The target is the probable scaffold protein gp13 of Escherichia phage T7: MMTIRPTKSTDFEVFTPAHHDILEAKAAGIEPSFPDASECVTLSLYGFPLAIGGNCGDQCWFVTSDQVWRLSGKAKRKFRKLIMEYRDKMLEKYDTLWNYVWVGNTSHIRFLKTIGAVFHEEYTRDGQFQLFTITKGG

The starting binder is a 117-residue nanobody: QWQLVESGGGLVQAGGSLRLSCTASGFTSDIARMGWYRQTAGNEREWVAFIHVPGYTEYADSVKGRFTISRDNAKNTVYLQMNSLKPEDTAVYYCAARSLFPPRKSWGQGTPVTVSS

Structure prediction before any mutation:
């Protein structure tokens, strides 16, 4: 059963980020870390975390597991559907959702475009991080 | 952690103008977006205008065409030029800043703006 639930601290112990998400942290010059579990949600399959994410107000973030590429086409469609439902819930509160994505995280960029993200490439920060926004209708 | 210092609030007649300033100090290299919220008594803070470090701007519908947000990168300062002010713009205006790694937010102390009819 695939669902989005509050993050448990044990999710961090078993979660391995996708390679591009690890490279993104290195490009930002930071050690990869998660906020406190109380600030996060987990997209899980049979209790195993496939993505961990959250919001700081209108700023949204998600990190995907290195296992997501192994999902069947049907499971990938359900994964996207759950992310879109989370997006829609956040858009009830905020006019625009936003964040920056490392230009090298091509899988994340592709996925974000499929859920309505618009990339504002002329506003790339530090030459490496592209701004995206998600609005209703977009 | 950033320290945000606002200035420029005050009393103004309807139809008048004010310019708010917010200067950030501390670890400002992490800032991704700065901007303004406002709050009236008994209500939640509402967003007004944002500017991202690369220059992308956003405005609430209620202020579009009247307010302009801008940024002086050399001074780590954002400005909110408020023109054609209405009594409905009366509020405490708060500067806010956001980072990317990790996502964090910080608030200024607030600067009151009163627009008399």
């Amino acid at each position: 059963m695939m669902t989005i639930r509050p993050t448990k601290s044990t999710d961090f112990e078993v979660f391995t980020p996708a390679h591009h998400d690890i490279l993104e942290a290195k490009a930002a010059g930071i050690e990869p870390s998660f906020p406190d579990a109380s600030e996060c949600v987990t997209l899980s399959l049979y209790g195993f975390p496939l993505a961990i994410g959250g919001n700081c107000g209108d700023q949204c973030w998600f990190v995907t597991s290195d296992q997501v590429w192994r999902l069947s086409g049907k499971a990938k469609r359900k994964f996207r559907k759950l992310i879109m439902e989370y997006r829609d819930k956040m858009l009830e509160k905020y006019d625009t959702l936003w964040n920056y994505v490392w230009v090298g995280n091509t899988s994340h960029i592709r996925f974000l475009k499929t859920i309505g993200a618009v990339f504002h490439e002329e506003y790339t920060r530090d030459g490496q991080f592209q701004l995206f926004t998600i609005t209703k209708g977009g | 952690q950033w320290q945000l210092v606002e200035s420029g609030g005050g009393l103004v007649q309807a139809g008048g103008s004010l310019r708010l300033s917010c200067t950030a100090s501390g670890f400002t290299s992490d800032i991704a977006r700065m901007g303004w919220y406002r709050q009236t008594a008994g209500n939640e803070r509402e967003w007004v205008a944002f500017i991202h470090v690369p220059g992308y701007t956003e405005y609430a519908d209620s202020v579009k065409g009247r307010f302009t947000i801008s940024r002086d990168n050399a001074k780590n300062t954002v400005y909110l030029q408020m023109n054609s002010l209405k009594p409905e713009d009366t509020a405490v205006y708060y500067c806010a800043a956001r980072s990317l790694f990790p996502p964090r937010k910080s608030w200024g102390q607030g600067t009151p703006v009163t627009v008399s009819s």

Residues are numbered sequentially along each chain, not by an antibody scheme, and belong to the binder unless marked as the target's. The site consists mostly of strands and loops, with an aromatic and aliphatic patch formed by target W98, Y100 and L131. CDR2 lies against this patch, CDR1 reaches the charged target residues D58 and R125, and CDR3 extends to target C56, Q59 and I30. All structures here are predicted, and every effect on binding is a computed judgment of the modelled interface, not a measurement. Each trial modifies the parent sequence, the best design up to that point.

Trial 1 makes the mutations E58T/F101W. E58 in CDR2 only grazes target T96, while F101 in CDR3 rests on target A28, I30 and F129. The variant ranks level with the parent sequence and is not kept. T58 has no stable contact, and W101 meets target I30, S33, P35 and W61, hydrogen-bonding to the backbone of target S33. The larger ring may simply trade one set of contacts for another.

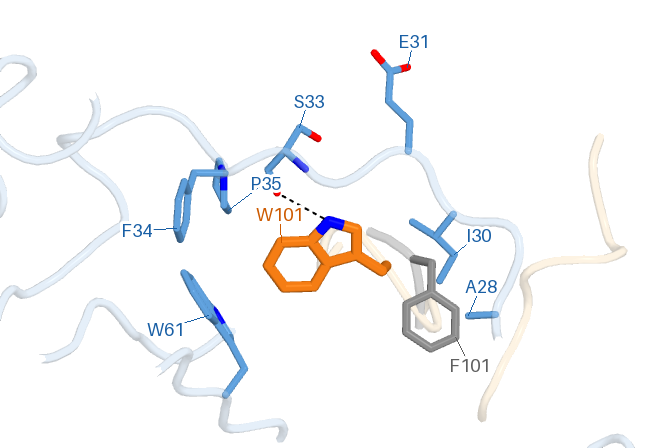
F101W near target I30, S33, P35 and W61, with the old side chain in gray, the new one in orange and target residues in blue. The close-ups each come from a single predicted structure, whose polar contacts are dashed; the description keeps to bonds found in a majority of the models.

Trial 2 tests Y56L in CDR2, where the tyrosine lies against target H120, Y123, L131 and T133. This design is predicted to bind more weakly. Leucine retains target H120 and L131 and adds a backbone hydrogen bond to target E122, but leaves target Y123 and T133. The backbone bonds from S29 and I31 to target R125 also disappear. A flat ring probably covers this surface better than a smaller, branched side chain.

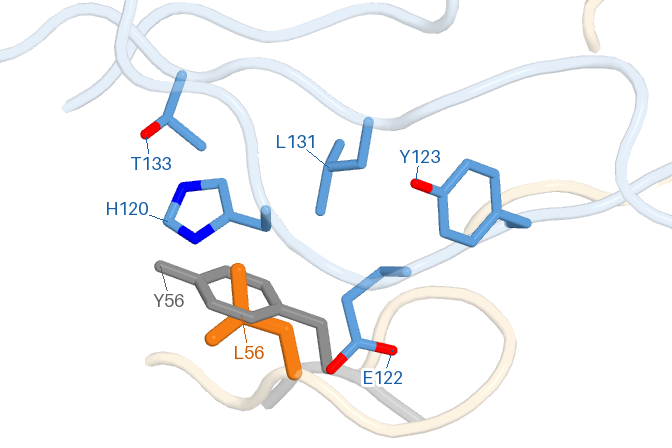
Y56L beside target H120, E122, Y123, L131 and T133.

Trial 3 introduces E58Q/P103R. E58 sits at the margin by target T96, and P103 in CDR3 touches target C56 and Q59. The pair ranks higher and becomes the parent sequence. Q58 remains marginal, R103 leans on target W61, and A32 settles against target W98 and Y100. Both mutations make the binder's net charge more positive, which might suit a site containing target D58 and D95, but neither can be credited alone.

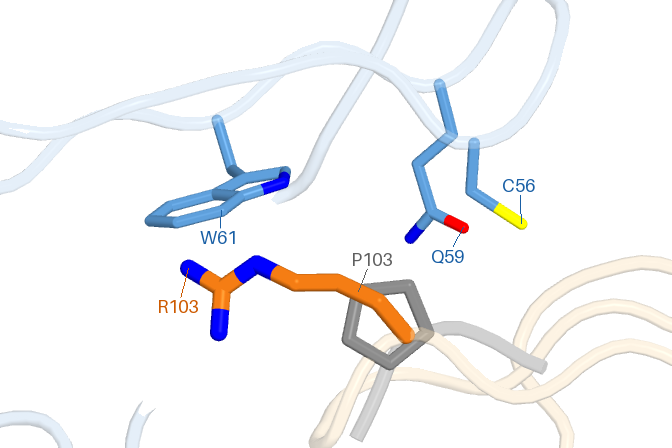
P103R with target C56, Q59 and W61.

In trial 4, G55Y replaces a CDR2 glycine that just brushes target Y123. Predicted binding is essentially unchanged, so glycine stays. Y55 forms a backbone hydrogen bond to target E122, and a salt bridge from D30 to target R125 replaces the bonds from S29 and I31. Gains and losses appear to cancel.

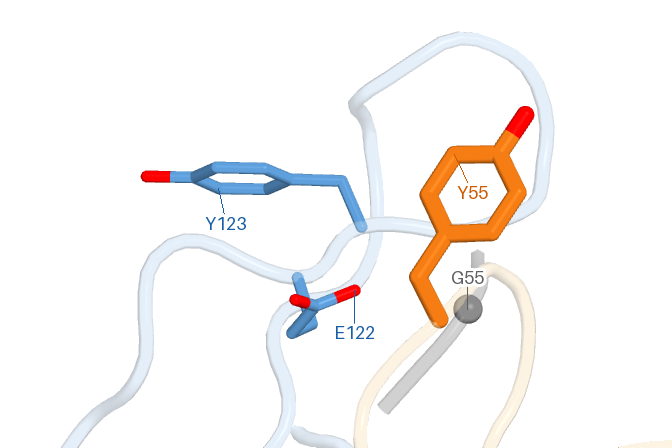
G55Y next to target E122 and Y123.

Trial 5 changes the same glycine, at the edge of target Y123, with G55I. The result is far inferior by the score. The binder can no longer be placed reliably, so no contacts explain the drop. Since tyrosine is tolerated, size alone is an unlikely cause; isoleucine's branching at the β-carbon may strain the loop backbone.

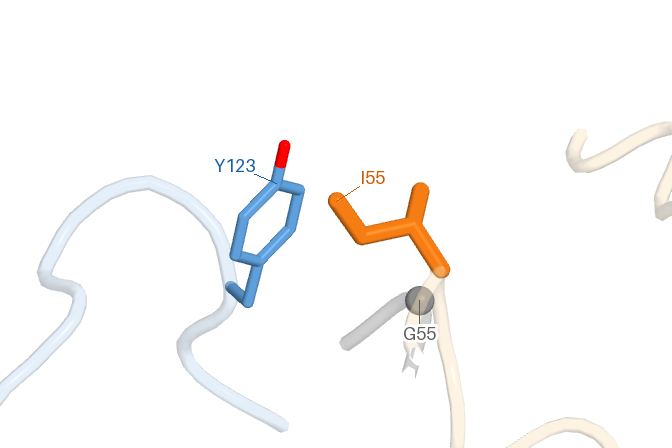
G55I near target Y123, with the old binder superimposed on the new pose.

Trial 6 combines H52F/Y56L. H52 in CDR2 contacts target W98 and L131 and hydrogen-bonds to target Y100, while Y56 spans target H120, Y123, L131 and T133. The combination ranks lower. F52 preserves the packing but cannot make the hydrogen bond, and L56 again loses target Y123 and T133. Because Y56L alone also ranks lower, the effect of H52F remains unresolved.

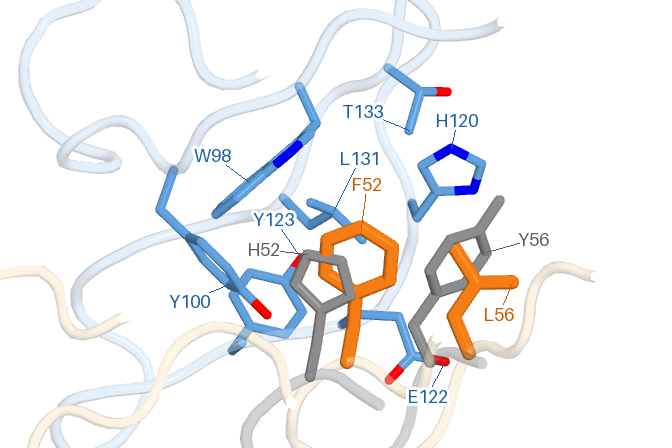
H52F/Y56L among target W98, Y100, H120, Y123 and L131.

Trial 7 makes R98N in CDR3, where arginine lies along target C56 and W98. The variant is predicted to bind more tightly, and the parent sequence now carries E58Q/R98N/P103R. Asparagine stays against target W98 and hydrogen-bonds to target Q59. A short, neutral amide seems to fit here better than a long, charged side chain.

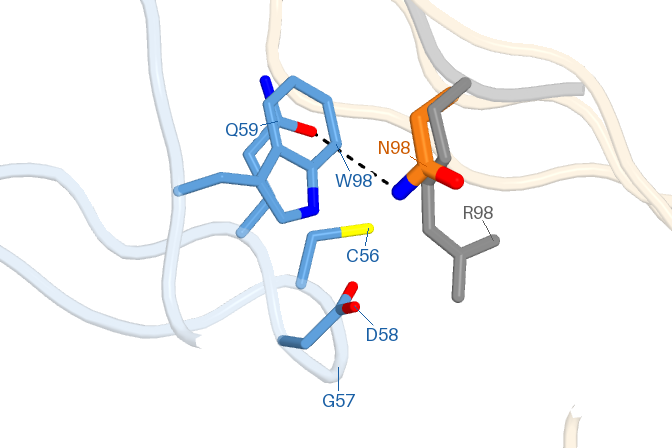
R98N with target C56, D58, Q59 and W98.

Trial 8 tests F101L, replacing a ring that now contacts target A28 and I30. The ranking hardly moves, and phenylalanine is retained. Leucine touches only target I30. Together with trial 1, this suggests that the position accepts hydrophobic side chains of different sizes.

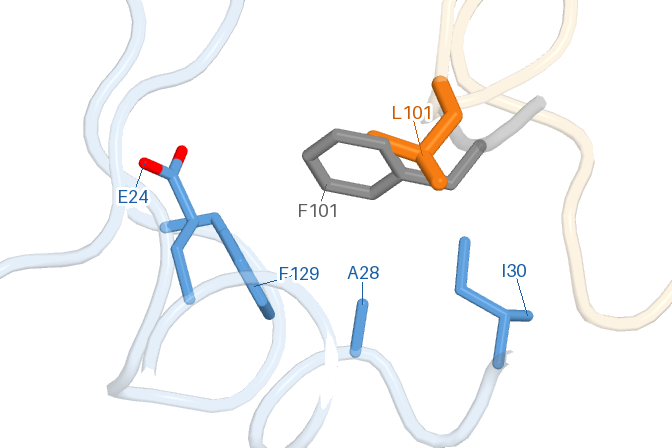
F101L near target E24, A28, I30 and F129.

In trial 9, R33F replaces a CDR1 arginine that forms a salt bridge with target D58 and rests on target W98. The design ranks far lower, and its placement on the target becomes uncertain. Phenylalanine could in principle pack against tryptophan but cannot pair with a carboxylate, so loss of the salt bridge is a likely cause.

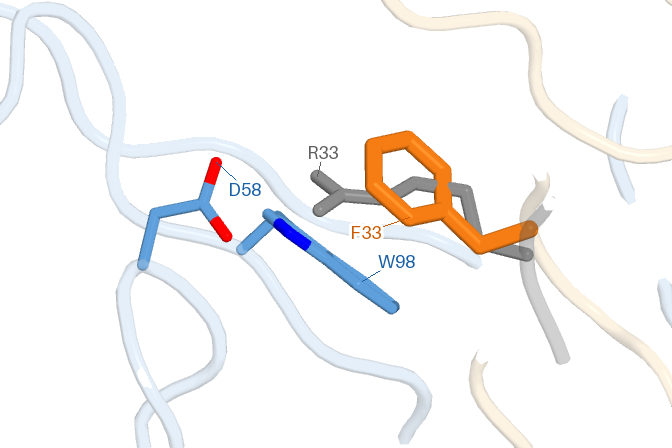
R33F with target D58 and W98.

Trial 10 applies H52I to the histidine that touches target W98 and L131 and bonds to target Y100. Predicted binding is much weaker, with no dependable binding geometry. Isoleucine has neither a flat ring nor hydrogen-bonding atoms in its side chain, and either absence could matter beside these aromatic residues.

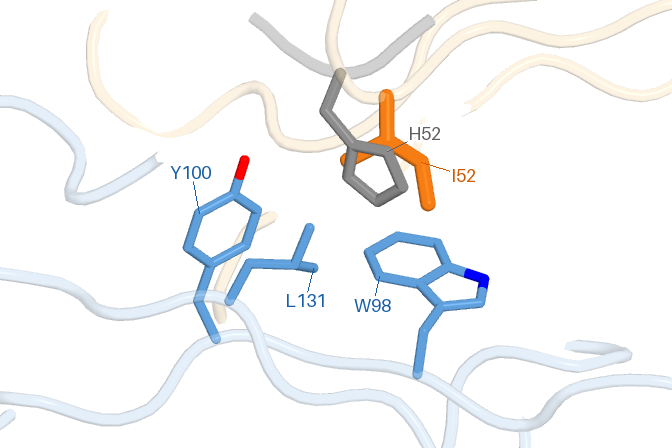
H52I with target W98, Y100 and L131.

Trial 11 introduces A32V/N98Y. A32 in CDR1 sits against target W98 and Y100; N98 touches target W98 and bonds to target Q59. This variant is inferior by the score. V32 additionally reaches target R125, while Y98 gains target C56 but gives up the bond to target Q59. Nearby, H52 loses target L131. Extra bulk around target W98 may displace neighboring contacts, though either mutation could be responsible.

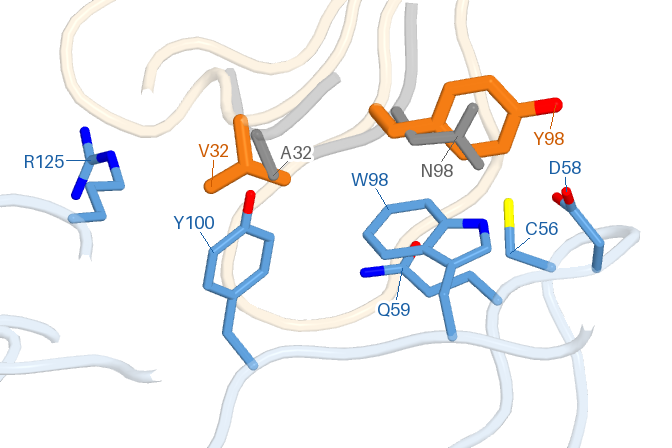
A32V/N98Y among target C56, Q59, W98, Y100 and R125.

Trial 12 makes R103P, returning to the starting residue where arginine contacts target W61. It ranks slightly higher and is carried forward, leaving E58Q/R98N in the parent sequence. Proline touches both target Q59 and W61, and its rigidity may steady CDR3. The result hints that arginine was not the source of the gain in trial 3, although position 98 has changed in between.

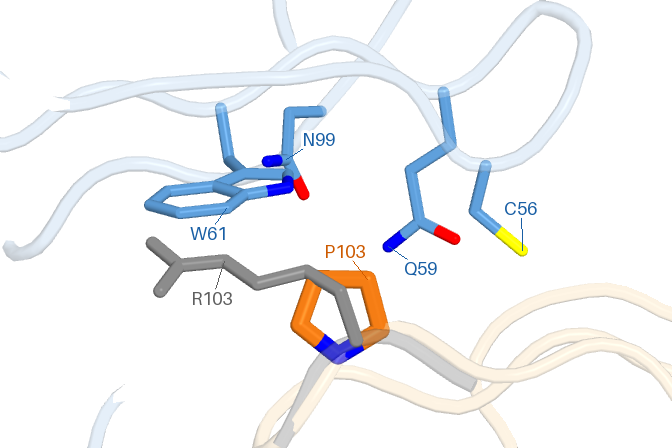
R103P with target C56, Q59, W61 and N99.

Trial 13 tests S29F in CDR1, where serine makes a backbone hydrogen bond to target R125. The design is about equal by the score and is set aside. F29 finds no lasting partner, and the binder shifts so that D30 forms a salt bridge with target R125 and a backbone bond to target T124. These may offset losses that include the bond from H52 to target Y100.

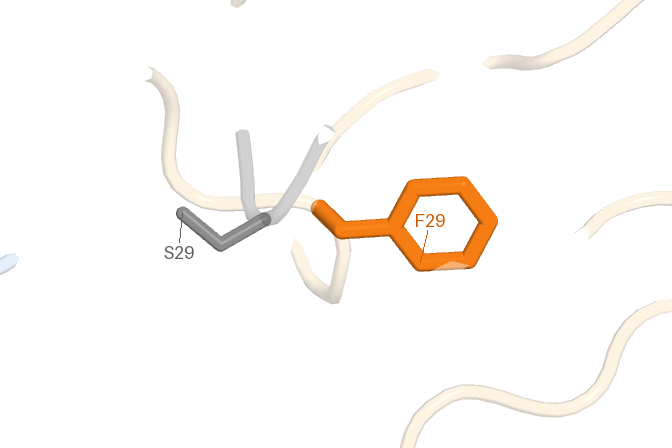
S29F, with no target residue near enough to be drawn.

Trial 14 combines Y56F/N98I. Y56 covers target H120, Y123 and L131, and N98 bonds to target Q59 beside target W98. The pair is predicted to bind far more weakly. F56 keeps the tyrosine's packing partners. I98 touches target C56, Q59 and W98, but the hydrogen bonds to target Q59 from both position 98 and the S99 backbone are gone. That polar loss is a plausible cause, although the missing tyrosine hydroxyl cannot be excluded.

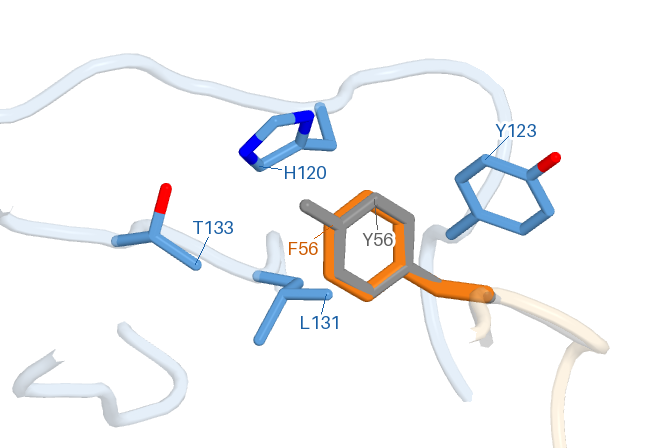
Y56F against target H120, Y123, L131 and T133.

Trial 15 introduces I31D/H52F. I31 in CDR1 makes a backbone bond to target R125, and H52 engages target W98, Y100 and L131. The variant ranks far lower. D31 forms a salt bridge with target R125, but F52 again lacks the bond to target Y100, and S29, A32 and P54 lose contacts. The new ion pair apparently cannot compensate, and the two mutations' effects are not separated.

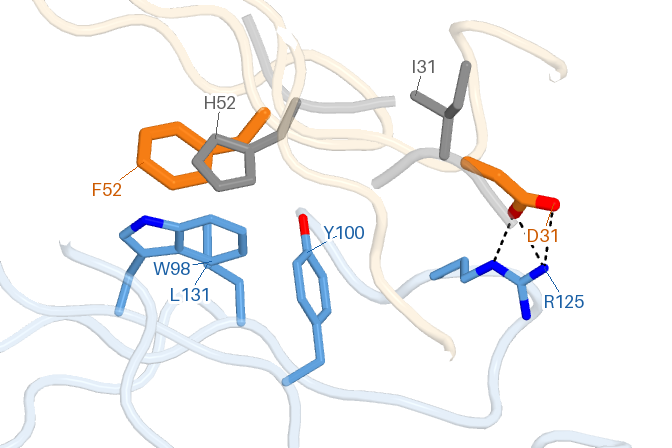
I31D/H52F with target W98, Y100, R125 and L131.

The best design overall comes from trial 12, differs from the start by E58Q/R98N, and ranks far higher than the start, with a confidently predicted interface: QWQLVESGGGLVQAGGSLRLSCTASGFTSDIARMGWYRQTAGNEREWVAFIHVPGYTQYADSVKGRFTISRDNAKNTVYLQMNSLKPEDTAVYYCAANSLFPPRKSWGQGTPVTVSS

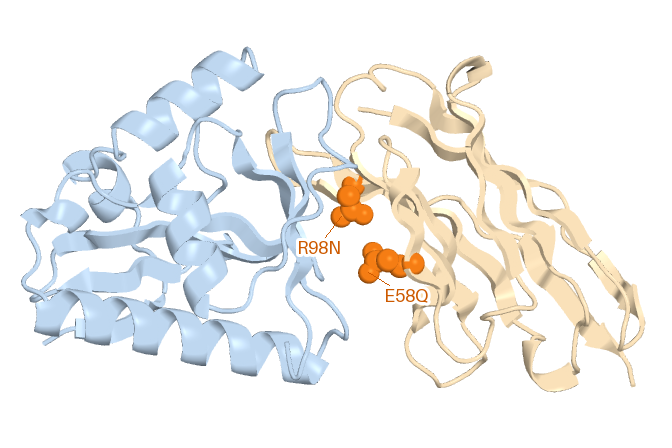
The final complex, with the target in pale blue, the binder in pale orange and the E58Q/R98N side chains as orange spheres.

The predictions favor a binder that surrounds target W98, Y100 and L131 with close packing while satisfying nearby polar groups. The interface rests on arginine at binder position 33 to pair with target D58, histidine at 52 to pack and hydrogen-bond, tyrosine at 56 to cover target H120 and Y123, and a short amide at 98 to bond with target Q59. Proline is slightly preferred at 103, position 101 tolerates several hydrophobic side chains, and glutamine at 58 is retained without a demonstrated role. The predictions disfavor phenylalanine at 33, isoleucine at 52 or 55, and leucine at 56. On the weaker evidence of paired mutations, they also argue against phenylalanine at 52 and bulky or nonpolar residues at 98.